The surface this binder covers is an exposed strand, flanked by helices and loops, on a serine dehydratase subunit alpha family protein from Eubacteriales. The binder, a 64-residue miniprotein, lays its first strand alongside it.

Target sequence: MDKTVYNAFVELLGSELRLAMGCTEPIAVAYAAAKAREVLGQFPERIEMYCSGNIIKNVKAVTVPNSGGRRGLEVASILGAAFGDASLELEVISRVKDEEIARLQKLLDKDICHCHLETGKDNLYIRTEVFHGADSALVEIAENTPTSHG

Starting binder: MKYLFIFVKRGDKAFVKFIPIEDGKGVEMLEIEDEEMIIELPDPDYYAVATKDGRIEIKKREKQ

Backbone model:
Amino acid sequence: MDKTVYNAFVELLGSELRLAMGCTEPIAVAYAAAKAREVLGQFPERIEMYCSGNIIKNVKAVTVPNSGGRRGLEVASILGAAFGDASLELEVISRVKDEEIARLQKLLDKDICHCHLETGKDNLYIRTEVFHGADSALVEIAENTPTSHG
Amino acid sequence: MKYLFIFVKRGDKAFVKFIPIEDGKGVEMLEIEDEEMIIELPDPDYYAVATKDGRIEIKKREKQ
């Protein structure tokens, strides 16, 4: 089945395009989680992340904006999934309120978010899978070299 | 190429959306009914293959 639709509405594309071209790695991680939660339709019981070594290295030591000074991929993902707004793109976590930040530690303590190295990826690779019951969603943000010798 | 790939499974149905970033075009979320769906890319030398289990692969089209 070849279903290709190229007359999609420009506004949706433009927003997501700007995010992917200009975001920092912690914001990209938060966005992936927020978008995954958005399309899942409910807060996930479990989050599994698969990231390139470059993403893991670059985010593990970086303070996540609006996180109460916390660092790392799991922080960015939980903050994004719990309190982020994917429609805000680069500002996905900019409007997180102090009351929500105060609740962040309890969510982190549930240990529902796990990060894994995705081998075979070089630069930008973030795959965030979220689960609730039998439903699941996945968001992948990546820069890829085509497989025939890239 | 940079891209955004979105996959959602709801009950027995699966849906995909793929947005190659450099050309600024996108599509509506599409239901994937078969095991694979071919997504044509703006660069005709390449295409993407999405699978019903949530995988995406960018492939270079073979010449004649």

Every structure and outcome here is computed rather than measured, so each verdict on binding is a prediction from the modeled interface.

Binder residues Y3, F5, F7 and K9 form backbone hydrogen bonds with target A142, E140, L138 and S136, respectively. Between them, binder L4, I6 and V8 face the target helix bearing Y31, K35 and V39. Each trial alters the reference, the best design so far, which is initially the starting binder.

Trial 1 makes the substitution I19Y in the binder's second strand and ties with the reference in silico. The isoleucine grazes target E16, while the tyrosine, in a different pose, grazes target E89. Neither makes substantial contact, and I19 stays.

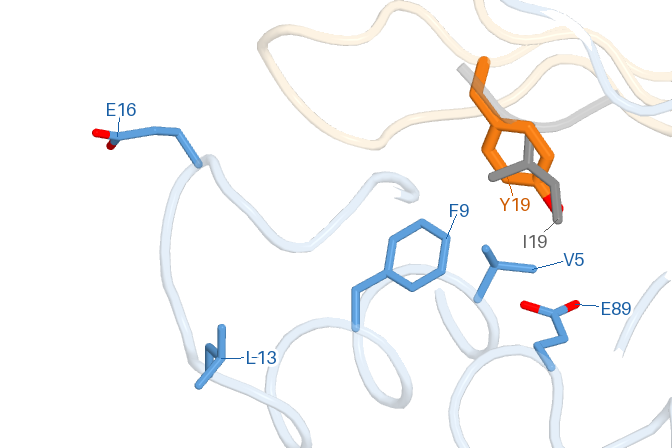
I19Y near target E16 and E89, with the old side chain in gray, the new in orange and target residues in blue. Here and below, any dashes link polar atoms that lie close in one sampled model; the text goes by what most predictions agree on, which may be fewer bonds.

Trial 2 combines F5K, E33W and I38Y, and underperforms in silico. Binder F5 rests against target L138 and E140, whereas E33 has no steady partner and I38 only brushes target K3 and T4. The variant cannot be placed confidently. Losing the ring within the paired strand is a plausible cause, though the substitutions are not tested separately.

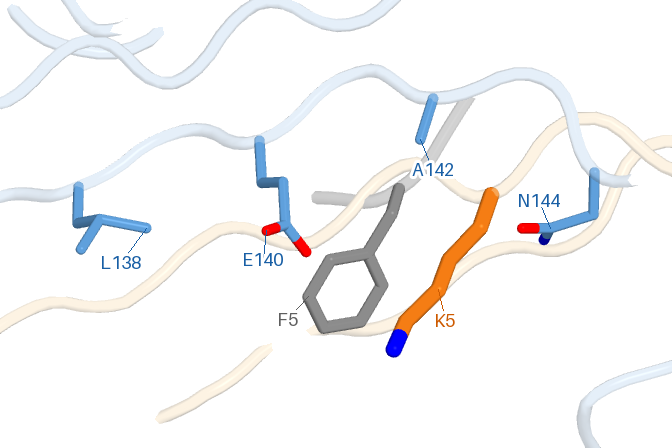
F5K beside target L138, E140 and A142.

With R10K, E31R and I58Q, trial 3 underperforms in silico. Binder R10 forms a salt bridge with target D135 and hydrogen bonds to the backbone of target V39 and L40. Lysine keeps the charge but lacks arginine's broad bonding group. Binder I58 lies against target N144, and E31 has no lasting contact. No reliable pose emerges, and the cause remains open.

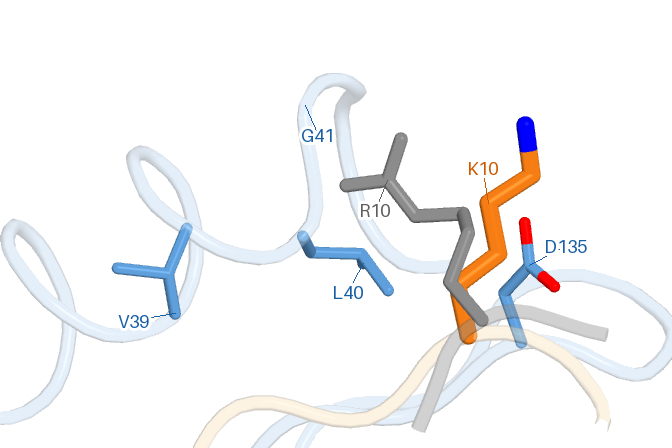
R10K near target V39, L40 and D135, overlaid on the earlier pose.

Trial 4, the loop substitution D34F, underperforms by a wide margin in silico. Binder D34 only skims target M1, yet with phenylalanine the pose becomes uncertain. The contacts do not explain this, though aspartate may help shape the binder's loop.

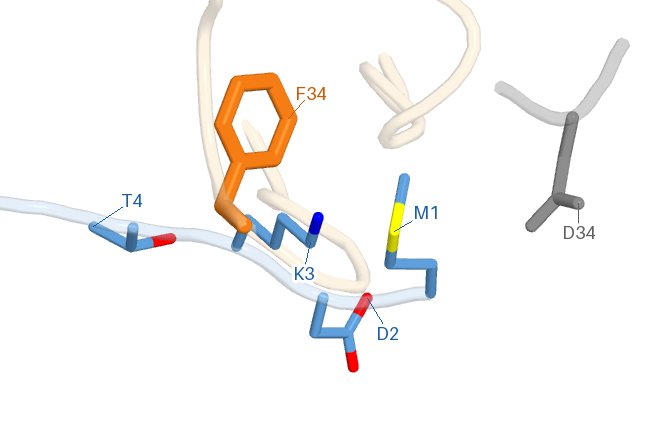
D34F near target M1, D2 and K3, overlaid on the earlier pose.

In trial 5, Y46A performs on par with the reference in silico. The tyrosine, in the binder's fifth strand, leans on target P146, and alanine gives up that contact. As the pose shifts, binder R55 gains a salt bridge with target E129 but nears the like-charged target R127. The ring appears dispensable or compensated for, but the reference keeps it.

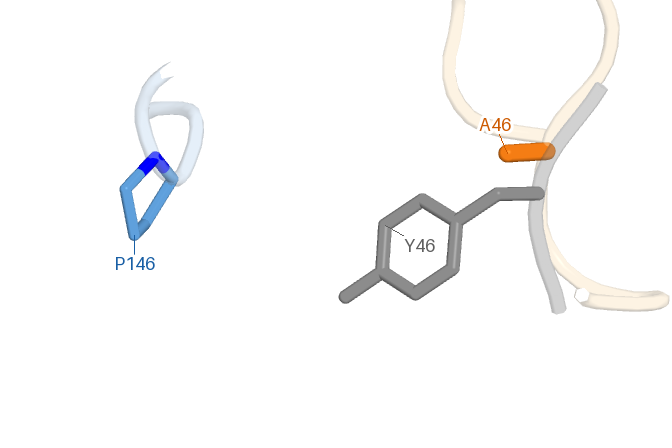
Y46A next to target P146.

Trial 6 brings together Y3M, L4A and F5L, and underperforms severely in silico. Binder Y3 hydrogen bonds to target E140 and covers A142, L4 sits against target E16, Y31 and I141, and F5 contacts target L138 and E140. The variant has no dependable pose. Removing two rings and shortening the leucine probably strips away packing that supports the strand pairing.

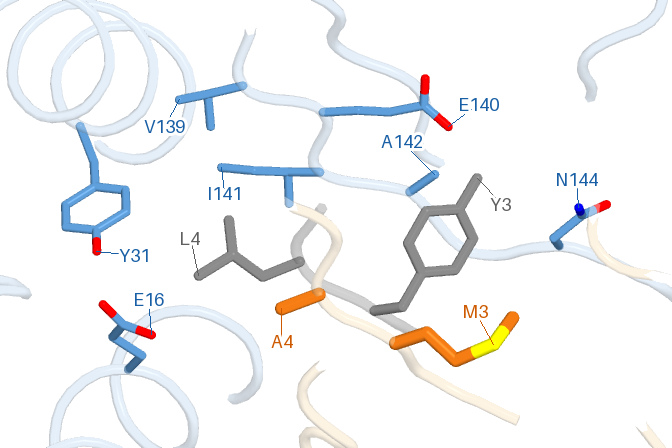
Y3M and L4A near target Y31, E140, I141 and A142, overlaid on the earlier pose.

Trial 7 introduces V8L, which outperforms the reference in silico. The valine contacts target V39 and A137, while leucine contacts only V39. The pose shifts, and binder L4, R10 and I21 lose contacts with target I141, the V39 backbone and M21, respectively, while binder R55 approaches target R127. The longer side chain may fit better against the helix, although the contacts alone do not explain the gain. L8 is carried forward.

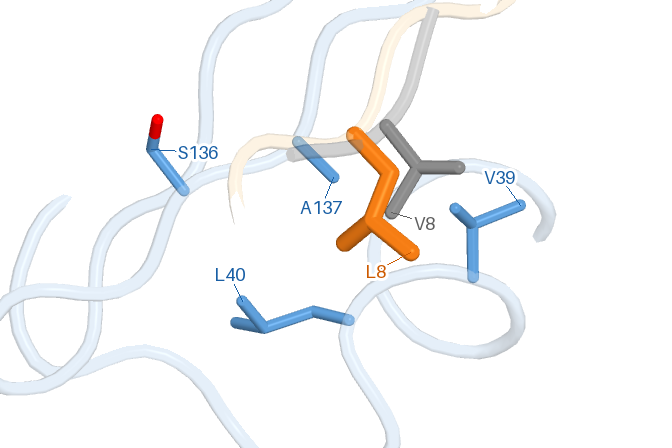
V8L among target V39, L40 and A137.

M1A, Y3S and I58L make up trial 8, which underperforms heavily in silico. Binder M1 bonds to target N144 through its backbone, as alanine could too, and leucine would keep position 58 hydrophobic. Serine, however, cannot reproduce the ring of Y3 over target E140 and A142. That makes Y3S a suspect, though an unproven one, for the lack of a credible pose.

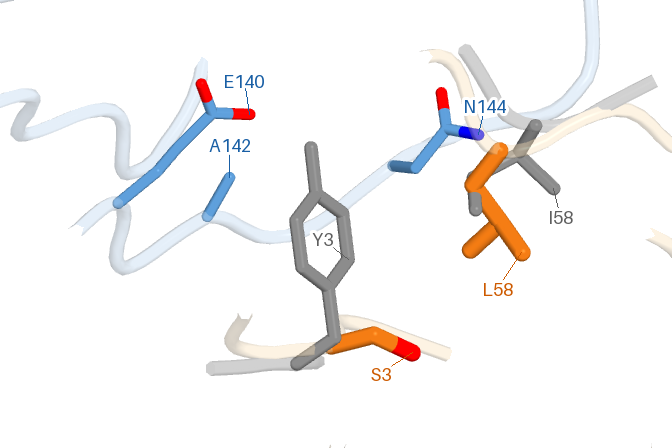
Y3S and I58L near target E140, A142 and N144, overlaid on the earlier pose.

Trial 9 tests I58D alone and underperforms sharply in silico. The isoleucine, in the binder's sixth strand, rests on target N144, and with aspartate no trustworthy pose is found. A short, charged side chain may be costly to bury here, and it is also poorly suited to a strand.

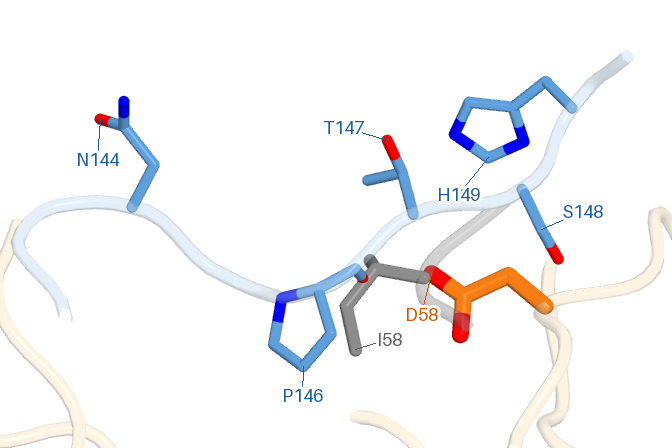
I58D near target N144, P146 and H149.

For trial 10, E62Q leaves performance essentially unchanged in silico. Neither side chain holds a steady target contact from this loop near the binder's end, so the charge seems to matter little. E62 remains.

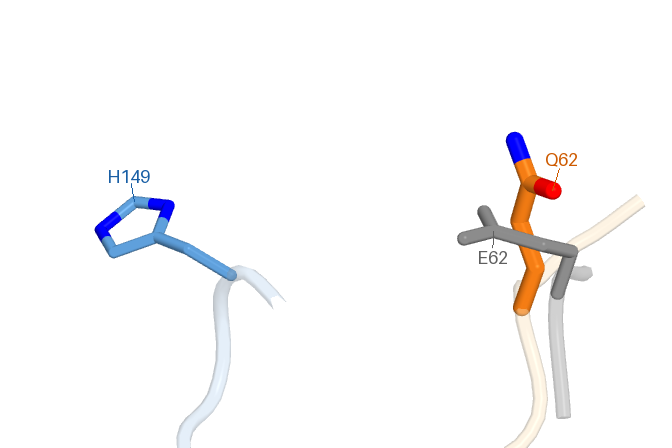
E62Q near target H149.

Trial 11, with K2R, Y3I and E62A, underperforms greatly in silico. Binder K2 barely reaches target R18, A142 and E143, whereas arginine forms a salt bridge with E143. But the pose differs: I3 loses the tyrosine's contacts with target E140 and A142, and its backbone pairs with N144 instead. Position 62 stays unengaged. The new salt bridge apparently cannot make up for the displaced strand.

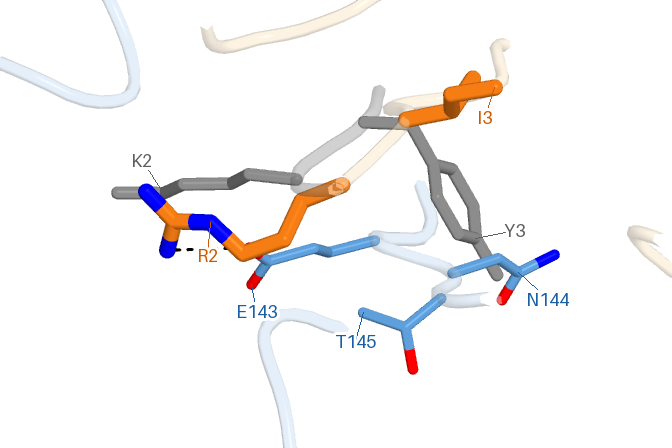
K2R and Y3I near target E143 and N144, with the old binder overlaid on the new pose.

Trial 12 alters the same positions with K2Y, Y3Q and E62S, and underperforms markedly in silico. Binder K2 and E62 have little contact to lose, but glutamine cannot offer the flat surface that Y3 lays over target E140 and A142. The variant's placement is uncertain. Every design lacking Y3 has fared much worse, though always with other substitutions present.

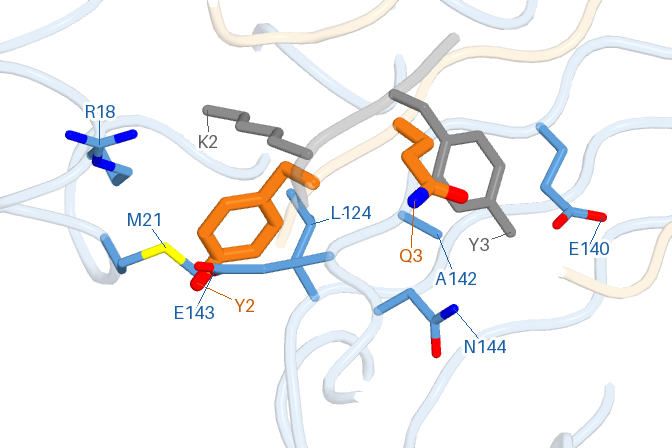
K2Y and Y3Q near target R18, E140, A142 and E143, overlaid on the earlier pose.

In trial 13, the set I6E, F7N and Y46F underperforms drastically in silico. Binder I6 nestles against target K35 and V39, while glutamate instead hydrogen bonds to target Y31. Binder F7 pairs with and covers target L138, while asparagine bonds to target E140. F46 keeps the contact with target P146. The strand is out of its former register, suggesting that these polar bonds are poor replacements for hydrophobic packing.

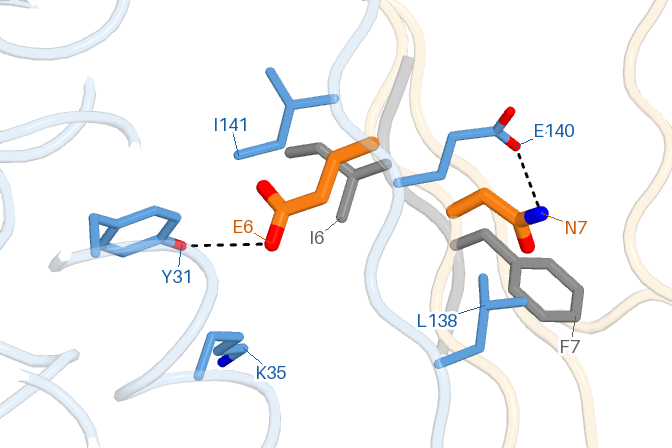
I6E and F7N near target Y31, K35, L138 and E140, with the old binder overlaid on the new pose.

Trial 14 makes the loop substitution I21L and outperforms the reference in silico. The isoleucine just grazes target I141, and leucine, in a shifted pose, has no steady contact. Direct contacts therefore do not account for the gain. L21 joins L8 in the reference.

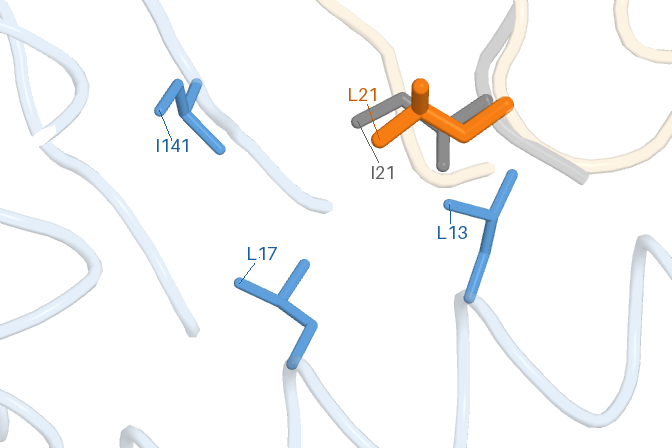
I21L near target L13, L17 and I141.

Trial 15 combines K2L, P20D and E22D, and outperforms the reference by a wide margin in silico. Where binder K2 contacts target E143, leucine spreads across R18, A142 and E143. Binder D22 forms a salt bridge with target R18 that the glutamate did not, while position 20 stays out of contact. The pose shifts, bringing binder L21 against target G14. Removing a positive charge near R18 and supplying an acidic partner plausibly work together, but no single substitution can be credited. All three are kept.

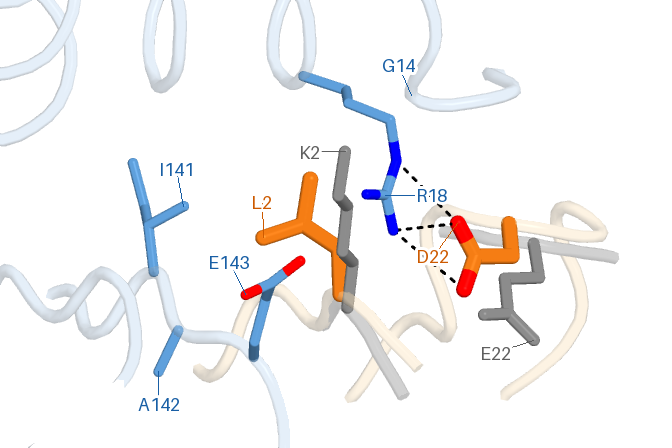
K2L and E22D around target R18, A142 and E143, with the old binder overlaid on the new pose.

Trial 16 applies the reversion L8V and underperforms in silico. Both side chains touch target V39. With valine, binder R10 regains its bond to the V39 backbone and R55 rests against target R127, but binder I6 loses target K35. Leucine is thus preferred in two backgrounds, perhaps because it seats the strand better against the helix, and L8 stays.

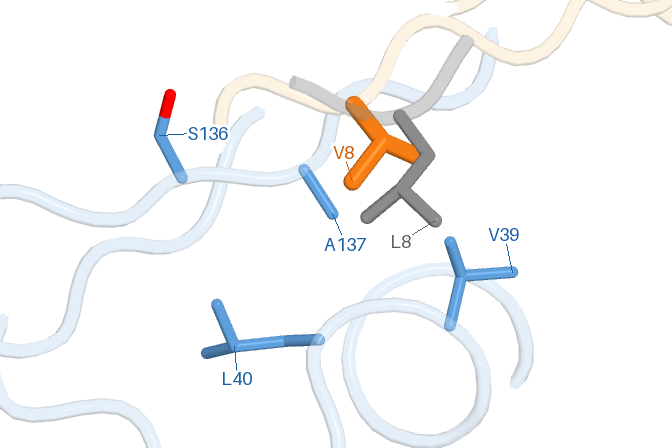
L8V among target V39, L40 and A137.

The best design overall comes from trial 15 and carries K2L, V8L, P20D, I21L and E22D. It far outperforms the starting binder in silico, with a confidently predicted interface.

Final binder: MLYLFIFLKRGDKAFVKFIDLDDGKGVEMLEIEDEEMIIELPDPDYYAVATKDGRIEIKKREKQ

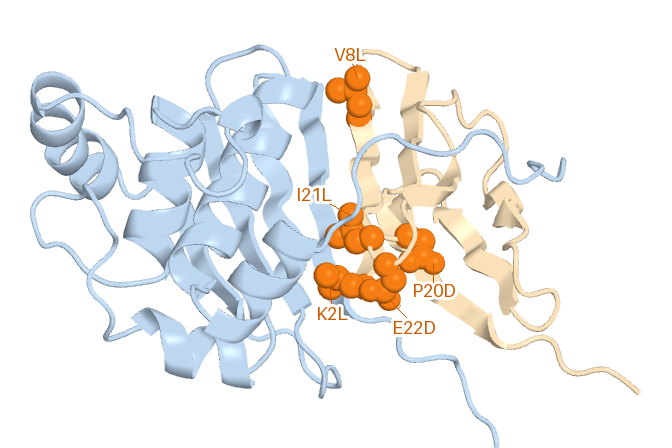
The final complex, with the target in pale blue, the binder in pale orange and the side chains that differ from the start as orange spheres.

For this target, the predictions favor a binder strand paired in register with target S136 through N144. On one face, they favor aromatic residues at binder positions 3, 5 and 7, covering target L138, E140 and A142, though the evidence comes from grouped substitutions. On the other, they favor aliphatic L4, I6 and L8 against target I141, K35 and V39, with leucine preferred to valine at position 8.

Around target R18, the favored combination is binder L2 for packing and D22 for a salt bridge, accompanied by D20 and L21. Binder R10, which bonds to the target L40 backbone, and I58, against target N144, are worth preserving, while positions 19, 46 and 62 tolerate the single substitutions tried. The predictions argue against aspartate at position 58, phenylalanine at position 34, and trading the first strand's hydrophobic packing for small or polar side chains.